The target was a four helix bundle protein from unclassified Chloroflexota, possibly a single domain of it.

Target sequence: MGQALAPPQKAIHSYEDIEAFQRAMTLLKPIHELALSLPDYERFDLASQMRRACKSIPANIAEGYGKKRSAKDFRSYLANALGSTNELLVHLQIAQSLGYIKVEESETLIDDYRIVGKQLTRLMERWR

Starting nanobody, numbered sequentially along the chain: QVQLQESGGGLVQAGSSLRLACAATGSISRIFYMGWYRQAPGKQRGMVAIIFSWGRTKYADSVKGRFTISRDNAKNTVYLQMNSLKPEDTATYYCHANAFGADTGSSRLQDYWGQGTQVTVSS

Here is the predicted structure of the unmutated complex.
Amino acid sequence: MGQALAPPQKAIHSYEDIEAFQRAMTLLKPIHELALSLPDYERFDLASQMRRACKSIPANIAEGYGKKRSAKDFRSYLANALGSTNELLVHLQIAQSLGYIKVEESETLIDDYRIVGKQLTRLMERWR
Amino acid sequence: QVQLQESGGGLVQAGSSLRLACAATGSISRIFYMGWYRQAPGKQRGMVAIIFSWGRTKYADSVKGRFTISRDNAKNTVYLQMNSLKPEDTATYYCHANAFGADTGSSRLQDYWGQGTQVTVSS
């Protein structure tokens, strides 16, 4: 295993340099605030699932980076992060569909998580 | 209680610039987004520009490239820099905040509106 990192547009010297990680980290606070705004009966249901999914994304990126010498292992963790991203997109759509949050509260977060998903896909494609 | 104080409106000639400011004061807790809406006579109130707590911005197509929204996080204040003003920009501009109310322990995001400031652009 020679090269541990693909040569990106920007150098990657730690998982903190990964664009998907950076974006996922900036979104943690607004997700927790939206989760808090849900009805009390969702506190340990939909709200809990939202909080867990948004944390799982950067956690999987960082864990996979620790195993980046194996492209297969790194891509597997990135796929898990992508799965959690898609799960969270669905939770936001559910919250909107049930009338818990407005389009203006969810739309831009949905768009930002779609960007996270694309960033993860591009990283997986580059890491061979 | 949350209060939104707007400033910076006025009468200007086409091509001029104006800068609106809106400070959120009172018992406000954690702003989710703030921004500006406008309403011309006989029209519905429409979004002009929004800035979210994580820095993402949105603009109406009609103002993109001419208007810039920014935020001073320390002061809960947003600014709208309006360049290259056109007569079509004439409207009452309303500050808006989507935020938690502070004193009831409310877990719900609520919408707050300023009283509006008039911007009139003459040709």

All structures and binding effects here were predicted by computer, and none was measured.

## Variant 1: positions 33 and 107

The Tyr33Ser (CDR1) and Ser107Pro (CDR3) variant was predicted to be beneficial and became the running best. Tyr33 had rested against target Glu104, whereas serine made no lasting contact. Binder Ile50 and Phe52 now reached Glu104, perhaps because the bulky ring was gone. Proline kept position 107 against target Leu36 but, lacking a backbone NH, gave up the backbone hydrogen bond to target Ser37. Binder Asn98 also lost its hydrogen bond to target Glu105. Neither mutation could be credited alone.

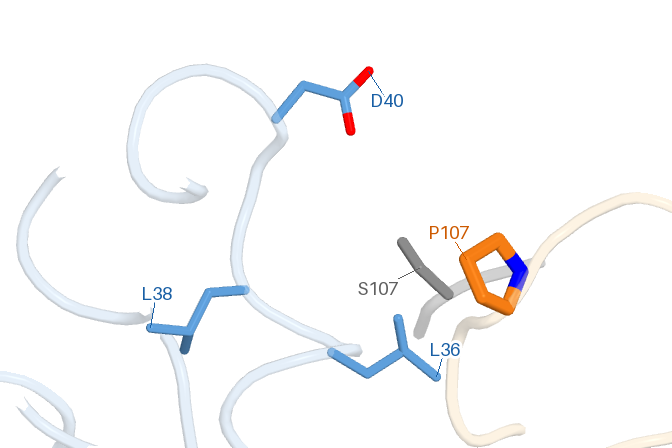
Ser107Pro near target Leu36, Leu38 and Asp40, with the old side chain gray, the new one orange and target residues blue. In every panel, a dashed line is a polar contact in that particular model; the discussion ignores those that don't recur across predictions.

## Variant 2: positions 32 and 109

The Phe32Val (CDR1) and Leu109Met (CDR3) variant showed much poorer predicted binding and was dropped. It could not be placed reliably on the target. Phe32 had lain across target Pro30, Glu33, Leu34 and Glu105, while Leu109 only grazed target Leu34 and Ser37. Losing the ring seemed the likelier cause, although the mutations were not separated.

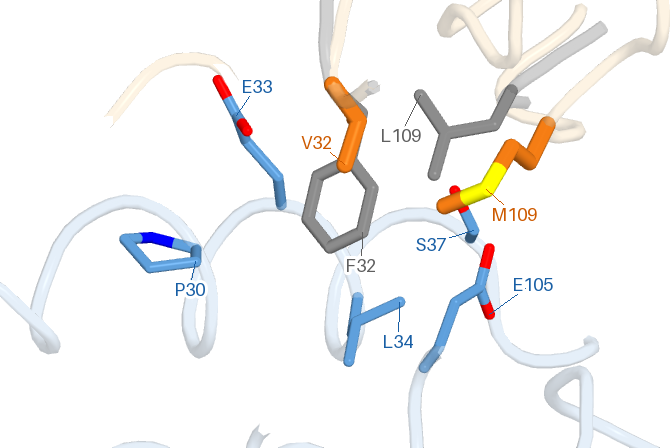
Phe32Val and Leu109Met laid onto the earlier pose, by target Pro30, Glu33, Leu34, Ser37 and Glu105.

## Variant 3: positions 30 and 111

Predicted binding strength for the Arg30Ser (CDR1) and Asp111Glu (CDR3) variant was higher than for the running best, and both mutations were carried forward. Ser30 gave up arginine's salt bridge to target Glu33. The longer Glu111 kept the salt bridge to target Lys102 and also lay against that residue. Elsewhere, binder Asn98 regained its bond to target Glu105, and binder Arg108 met target Ser37 and paired with Asp40. These gains may have outweighed the lost bridge.

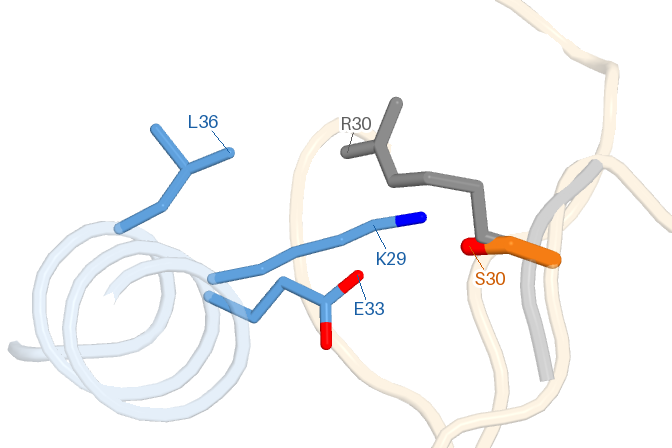
Arg30Ser near target Lys29, Glu33 and Leu36.

## Variant 4: position 98

For binding to the target, Asn98His in CDR3 was predicted to be beneficial, and it joined the running best. Both side chains hydrogen-bonded to target Glu105, so the contacts did not explain the gain. Histidine can donate to a carboxylate from a larger, more rigid group, which may have fitted better.

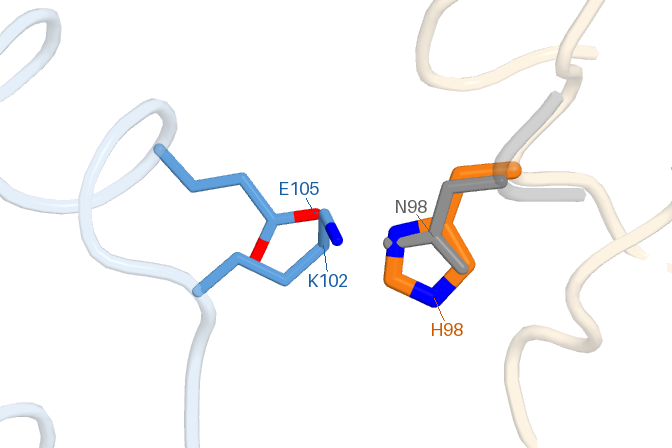
Asn98His near target Lys102 and Glu105.

## Variant 5: positions 32 and 52

The Phe32Tyr (CDR1) and Phe52Gly (CDR2) variant was predicted to be strongly detrimental and was discarded. No dependable binding arrangement emerged. Glycine removed the ring that had covered target Glu105 and Thr108, and tyrosine added a hydroxyl to the ring beside target Pro30 and Leu34. A gap, a poorly accommodated polar group or both could have been responsible.

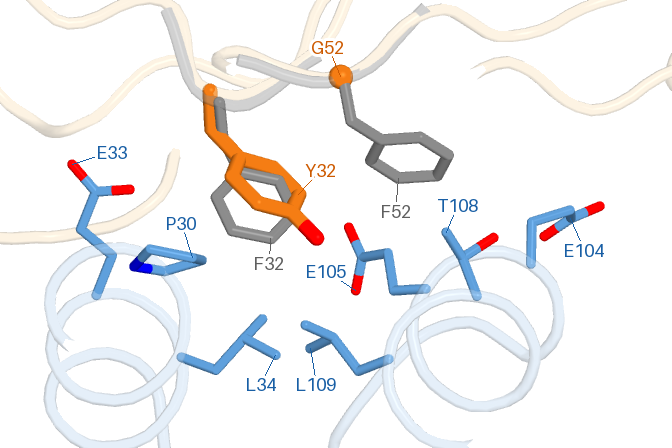
Phe32Tyr and Phe52Gly laid onto the earlier pose, by target Pro30, Leu34, Glu105, Thr108 and their neighbors.

## Variant 6: positions 32 and 98

The Phe32Tyr (CDR1) and His98Glu (CDR3) variant showed far poorer modelled binding and was not kept. Its position on the target was uncertain. His98 had hydrogen-bonded to target Glu105, which a glutamate would be expected to repel. Tyr32 may also have disturbed the fit against target Pro30 and Leu34, but it was never tried alone.

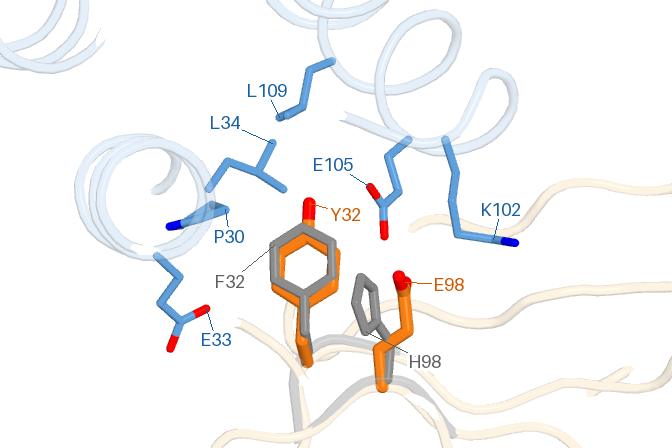
Phe32Tyr and His98Glu laid onto the earlier pose, by target Pro30, Glu33, Leu34, Lys102, Glu105 and Leu109.

## Variant 7: positions 98 and 108

Predicted binding strength for the His98Lys and Arg108Lys variant, both in CDR3, was far lower than for the running best, which stood. Lys98 replaced the hydrogen bond to target Glu105 with a salt bridge. Lys108 still paired with target Asp40 but lost arginine's contact with Ser37 and its hydrogen bond to the Leu38 backbone. Binder Leu109 also lost its backbone bond to target Ser37. Matching charges was apparently not enough, perhaps because lysine cannot reproduce arginine's flat spread of hydrogen-bond donors.

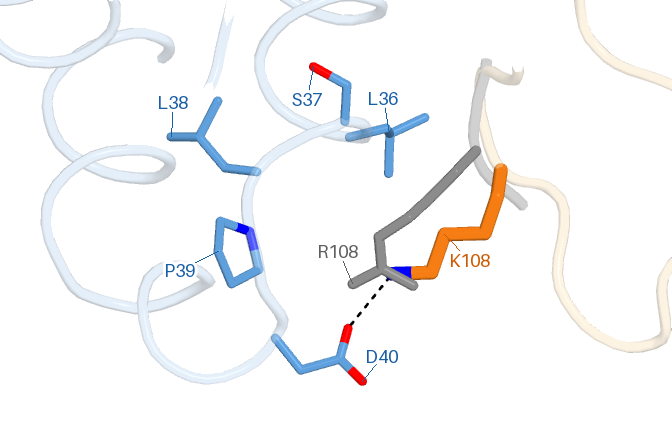
Arg108Lys near target Leu36, Ser37, Leu38, Pro39 and Asp40.

## Variant 8: positions 32 and 100

For binding to the target, Phe32Ala (CDR1) with Phe100Val (CDR3) was predicted to be very harmful, and neither was retained. The modelled complex was unreliable. Phe32 had covered the patch around target Pro30 and Leu34, and Phe100 had leaned on target Glu33 and Leu36. Shrinking both probably left too little nonpolar surface against that helix.

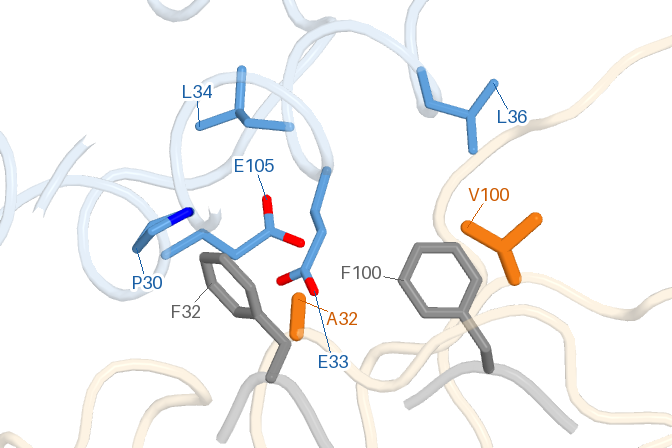
Phe32Ala and Phe100Val near target Pro30, Glu33, Leu34, Leu36 and Glu105.

## Variant 9: positions 30 and 54

The Ser30Gln (CDR1) and Trp54Arg (CDR2) variant was computed to be highly detrimental and was set aside. It found no convincing placement. Ser30 had only brushed target Glu33, but Trp54 had nestled against target Leu27, Pro30 and Leu109 while hydrogen-bonding to Asp112. Arginine could in principle pair with Asp112, yet its charge would suit those nonpolar neighbors poorly, making it the likelier culprit.

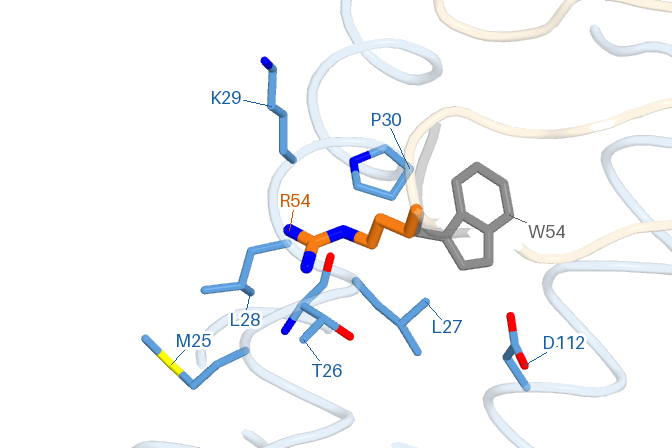
Trp54Arg laid onto the earlier pose, by target Leu27, Pro30, Asp112 and nearby residues.

## Variant 10: position 54

The Trp54Leu variant, in CDR2, showed much poorer predicted binding and was rejected. The nanobody sat differently, with Leu54 against target Tyr100, Ile101 and Lys102 instead of the tryptophan's site by Leu27, Pro30 and Leu109. This lone mutation suggested that hydrophobicity was insufficient, and that the broad indole, its hydrogen bond to target Asp112 or both held the binder in place.

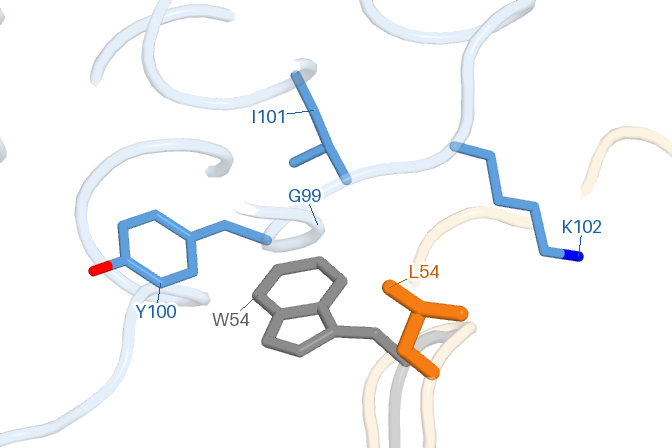
Trp54Leu with the old binder laid onto the new pose, by target Gly99, Tyr100, Ile101 and Lys102.

## Variant 11: positions 32 and 108

Computed binding strength for the Phe32Leu (CDR1) and Arg108Met (CDR3) variant was lower than for the running best, so it was dropped. Leu32 kept target Pro30, Leu34 and Glu105 but no longer reached Glu33. Uncharged Met108 held none of arginine's contacts with target Ser37, Leu38 and Asp40, and binder Leu109 lost its bond to Ser37. Leucine seemed a partial stand-in for the ring, though its own cost was not isolated.

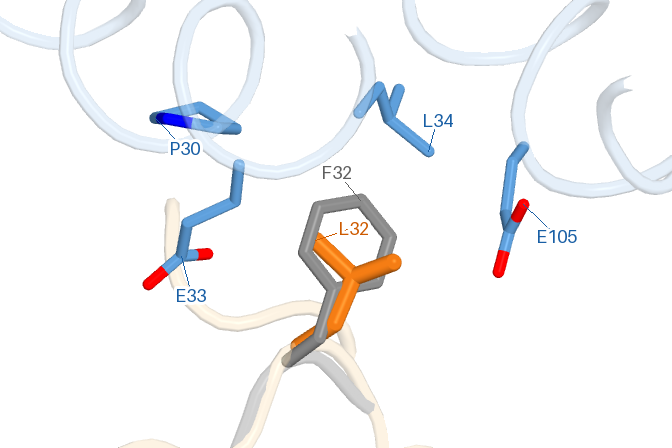
Phe32Leu near target Pro30, Glu33, Leu34 and Glu105.

## Variant 12: positions 58 and 100

For binding to the target, Lys58Arg (CDR2) with Phe100Asn (CDR3) was predicted to be inconsequential, and the running best stayed. Arg58 kept lysine's contact with target Glu104 and salt bridge to Glu107, and also paired with target Asp111. Asn100 lost phenylalanine's contacts with target Glu33 and Leu36. A gain may have offset a loss, or both mutations may have mattered little.

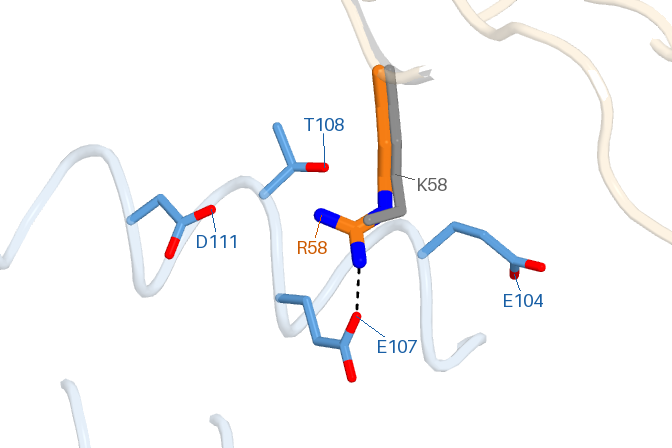
Lys58Arg near target Glu104, Glu107, Thr108 and Asp111.

## Variant 13: positions 52 and 58

The Phe52Gln and Lys58His variant, both in CDR2, was predicted to be detrimental and was not adopted. Where the ring had rested on target Glu105 and Thr108, Gln52 hydrogen-bonded to Thr108 and the Glu105 backbone. His58 touched target Glu104 and Thr108 but lost the salt bridge to Glu107. Binder Phe32 and Phe100 also slipped off target Leu34 and Leu36, respectively. The new polar bonds apparently did not repay these losses.

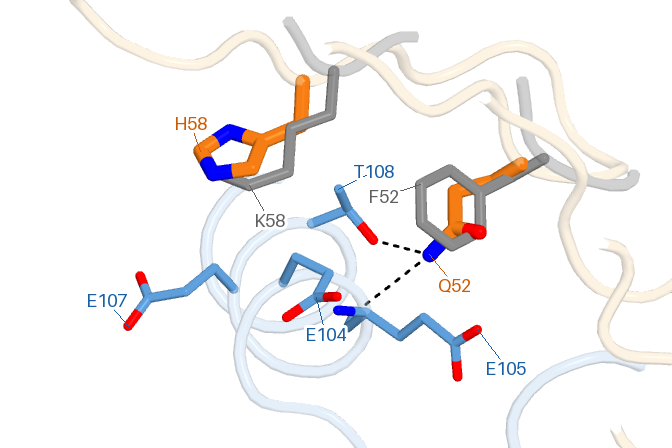
Phe52Gln and Lys58His near target Glu104, Glu105, Glu107 and Thr108.

## Variant 14: position 108

The Arg108Glu variant, in CDR3, showed poorer predicted binding and was discarded. Glutamate kept none of arginine's contacts with target Ser37, Leu38 and Asp40, and binder Leu109 again lost its bond to Ser37. An acid can neither pair with Asp40 nor donate to a backbone carbonyl. Made alone, this mutation suggested that arginine helped tether this stretch of CDR3.

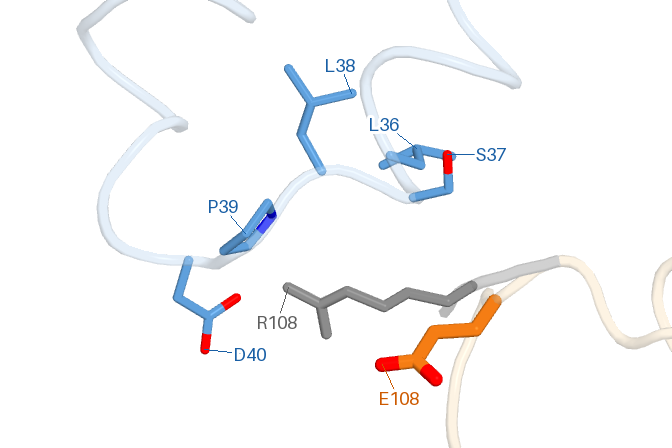
Arg108Glu near target Leu36, Ser37, Leu38, Pro39 and Asp40.

## Variant 15: positions 32 and 108

Modelled binding strength for the Phe32His (CDR1) and Arg108Gln (CDR3) variant fell far below that of the running best, which was kept. His32 stayed against target Pro30, Leu34 and Glu105 and hydrogen-bonded to Glu33. Gln108 only skimmed target Leu36 and Asp40, and both the salt bridge and binder Leu109's bond to target Ser37 disappeared. A polar ring on a partly nonpolar patch may have compounded the loss of arginine.

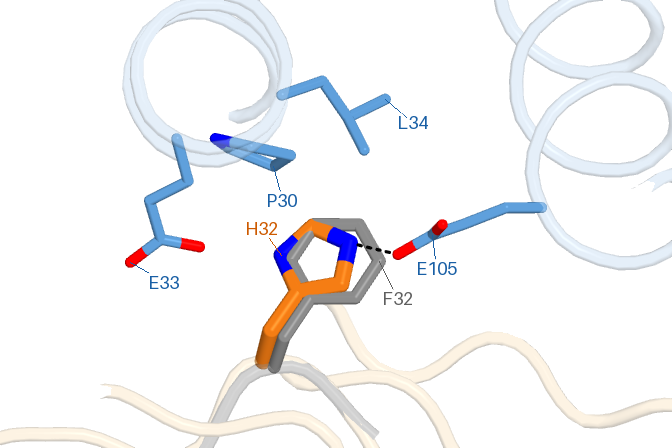
Phe32His near target Pro30, Glu33, Leu34 and Glu105.

## Variant 16: positions 52 and 108

For binding to the target, Phe52Tyr (CDR2) with Arg108Lys (CDR3) was predicted to be very harmful, and both were dropped. Tyr52 stayed on target Thr108 and hydrogen-bonded to it but left Glu105. Lys108 made no persistent contact, even with target Asp40, and binder Met47 and Ile50 lost target Glu104. The added hydroxyl may have shifted the binder, but the blame could not be divided.

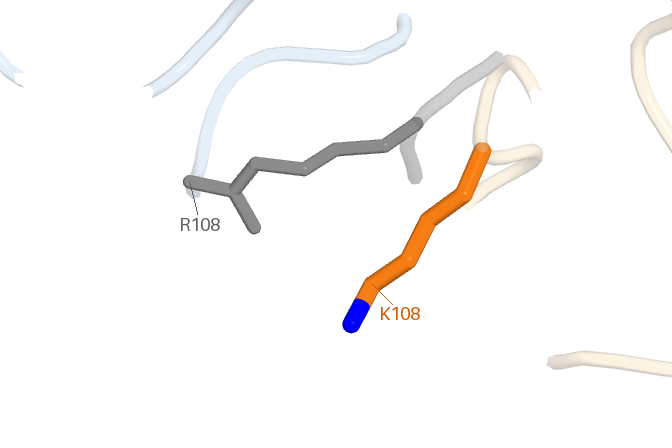
Arg108Lys with the old binder laid onto the new pose, with no target residue close enough to draw.

## The overall best and what the target wants

Variant 4 was the overall best, carrying Arg30Ser, Tyr33Ser, Asn98His, Ser107Pro and Asp111Glu. Its interface was modelled with confidence, and its predicted binding was far better than the starting nanobody's.

Final sequence: QVQLQESGGGLVQAGSSLRLACAATGSISSIFSMGWYRQAPGKQRGMVAIIFSWGRTKYADSVKGRFTISRDNAKNTVYLQMNSLKPEDTATYYCHAHAFGADTGSPRLQEYWGQGTQVTVSS

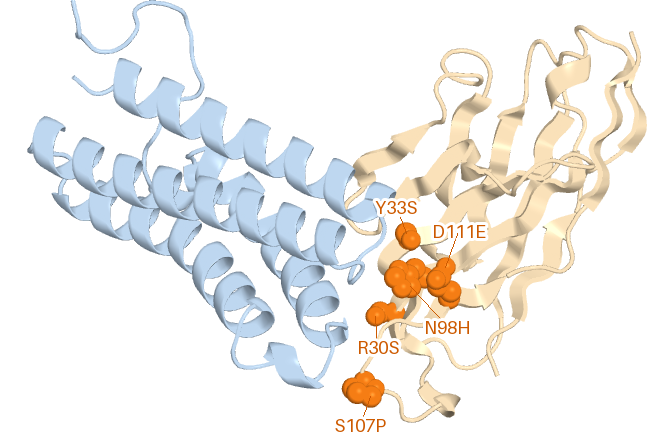
The whole final complex, with the target pale blue, the binder pale orange and side chains that differ from the start as orange spheres.

The predictions favored an aromatic core on the binder: Trp54 against target Leu27, Pro30 and Leu109 and bonded to Asp112, Phe32 over target Pro30 and Leu34, and Phe52 on target Glu105 and Thr108. The evidence was clearest for Trp54, since the phenylalanines were only changed alongside other residues. Binder Phe100 appeared more negotiable.

Around that core, they favored partners for the target's charges: binder Arg108 for Asp40 and the Leu38 backbone, His98 for Glu105, Arg56 (never varied) for Asp112, lysine or possibly arginine at 58 for Glu107, and Glu111 for Lys102. Serines at binder positions 30 and 33 and proline at 107 came through as members of improving pairs.

The predictions argued against shrinking the core aromatics or making them more polar, putting acids opposite target Asp40 or Glu105, and replacing Arg108, even with lysine. A new hydrogen bond or salt bridge was no guarantee of better predicted binding when existing contacts were lost with it.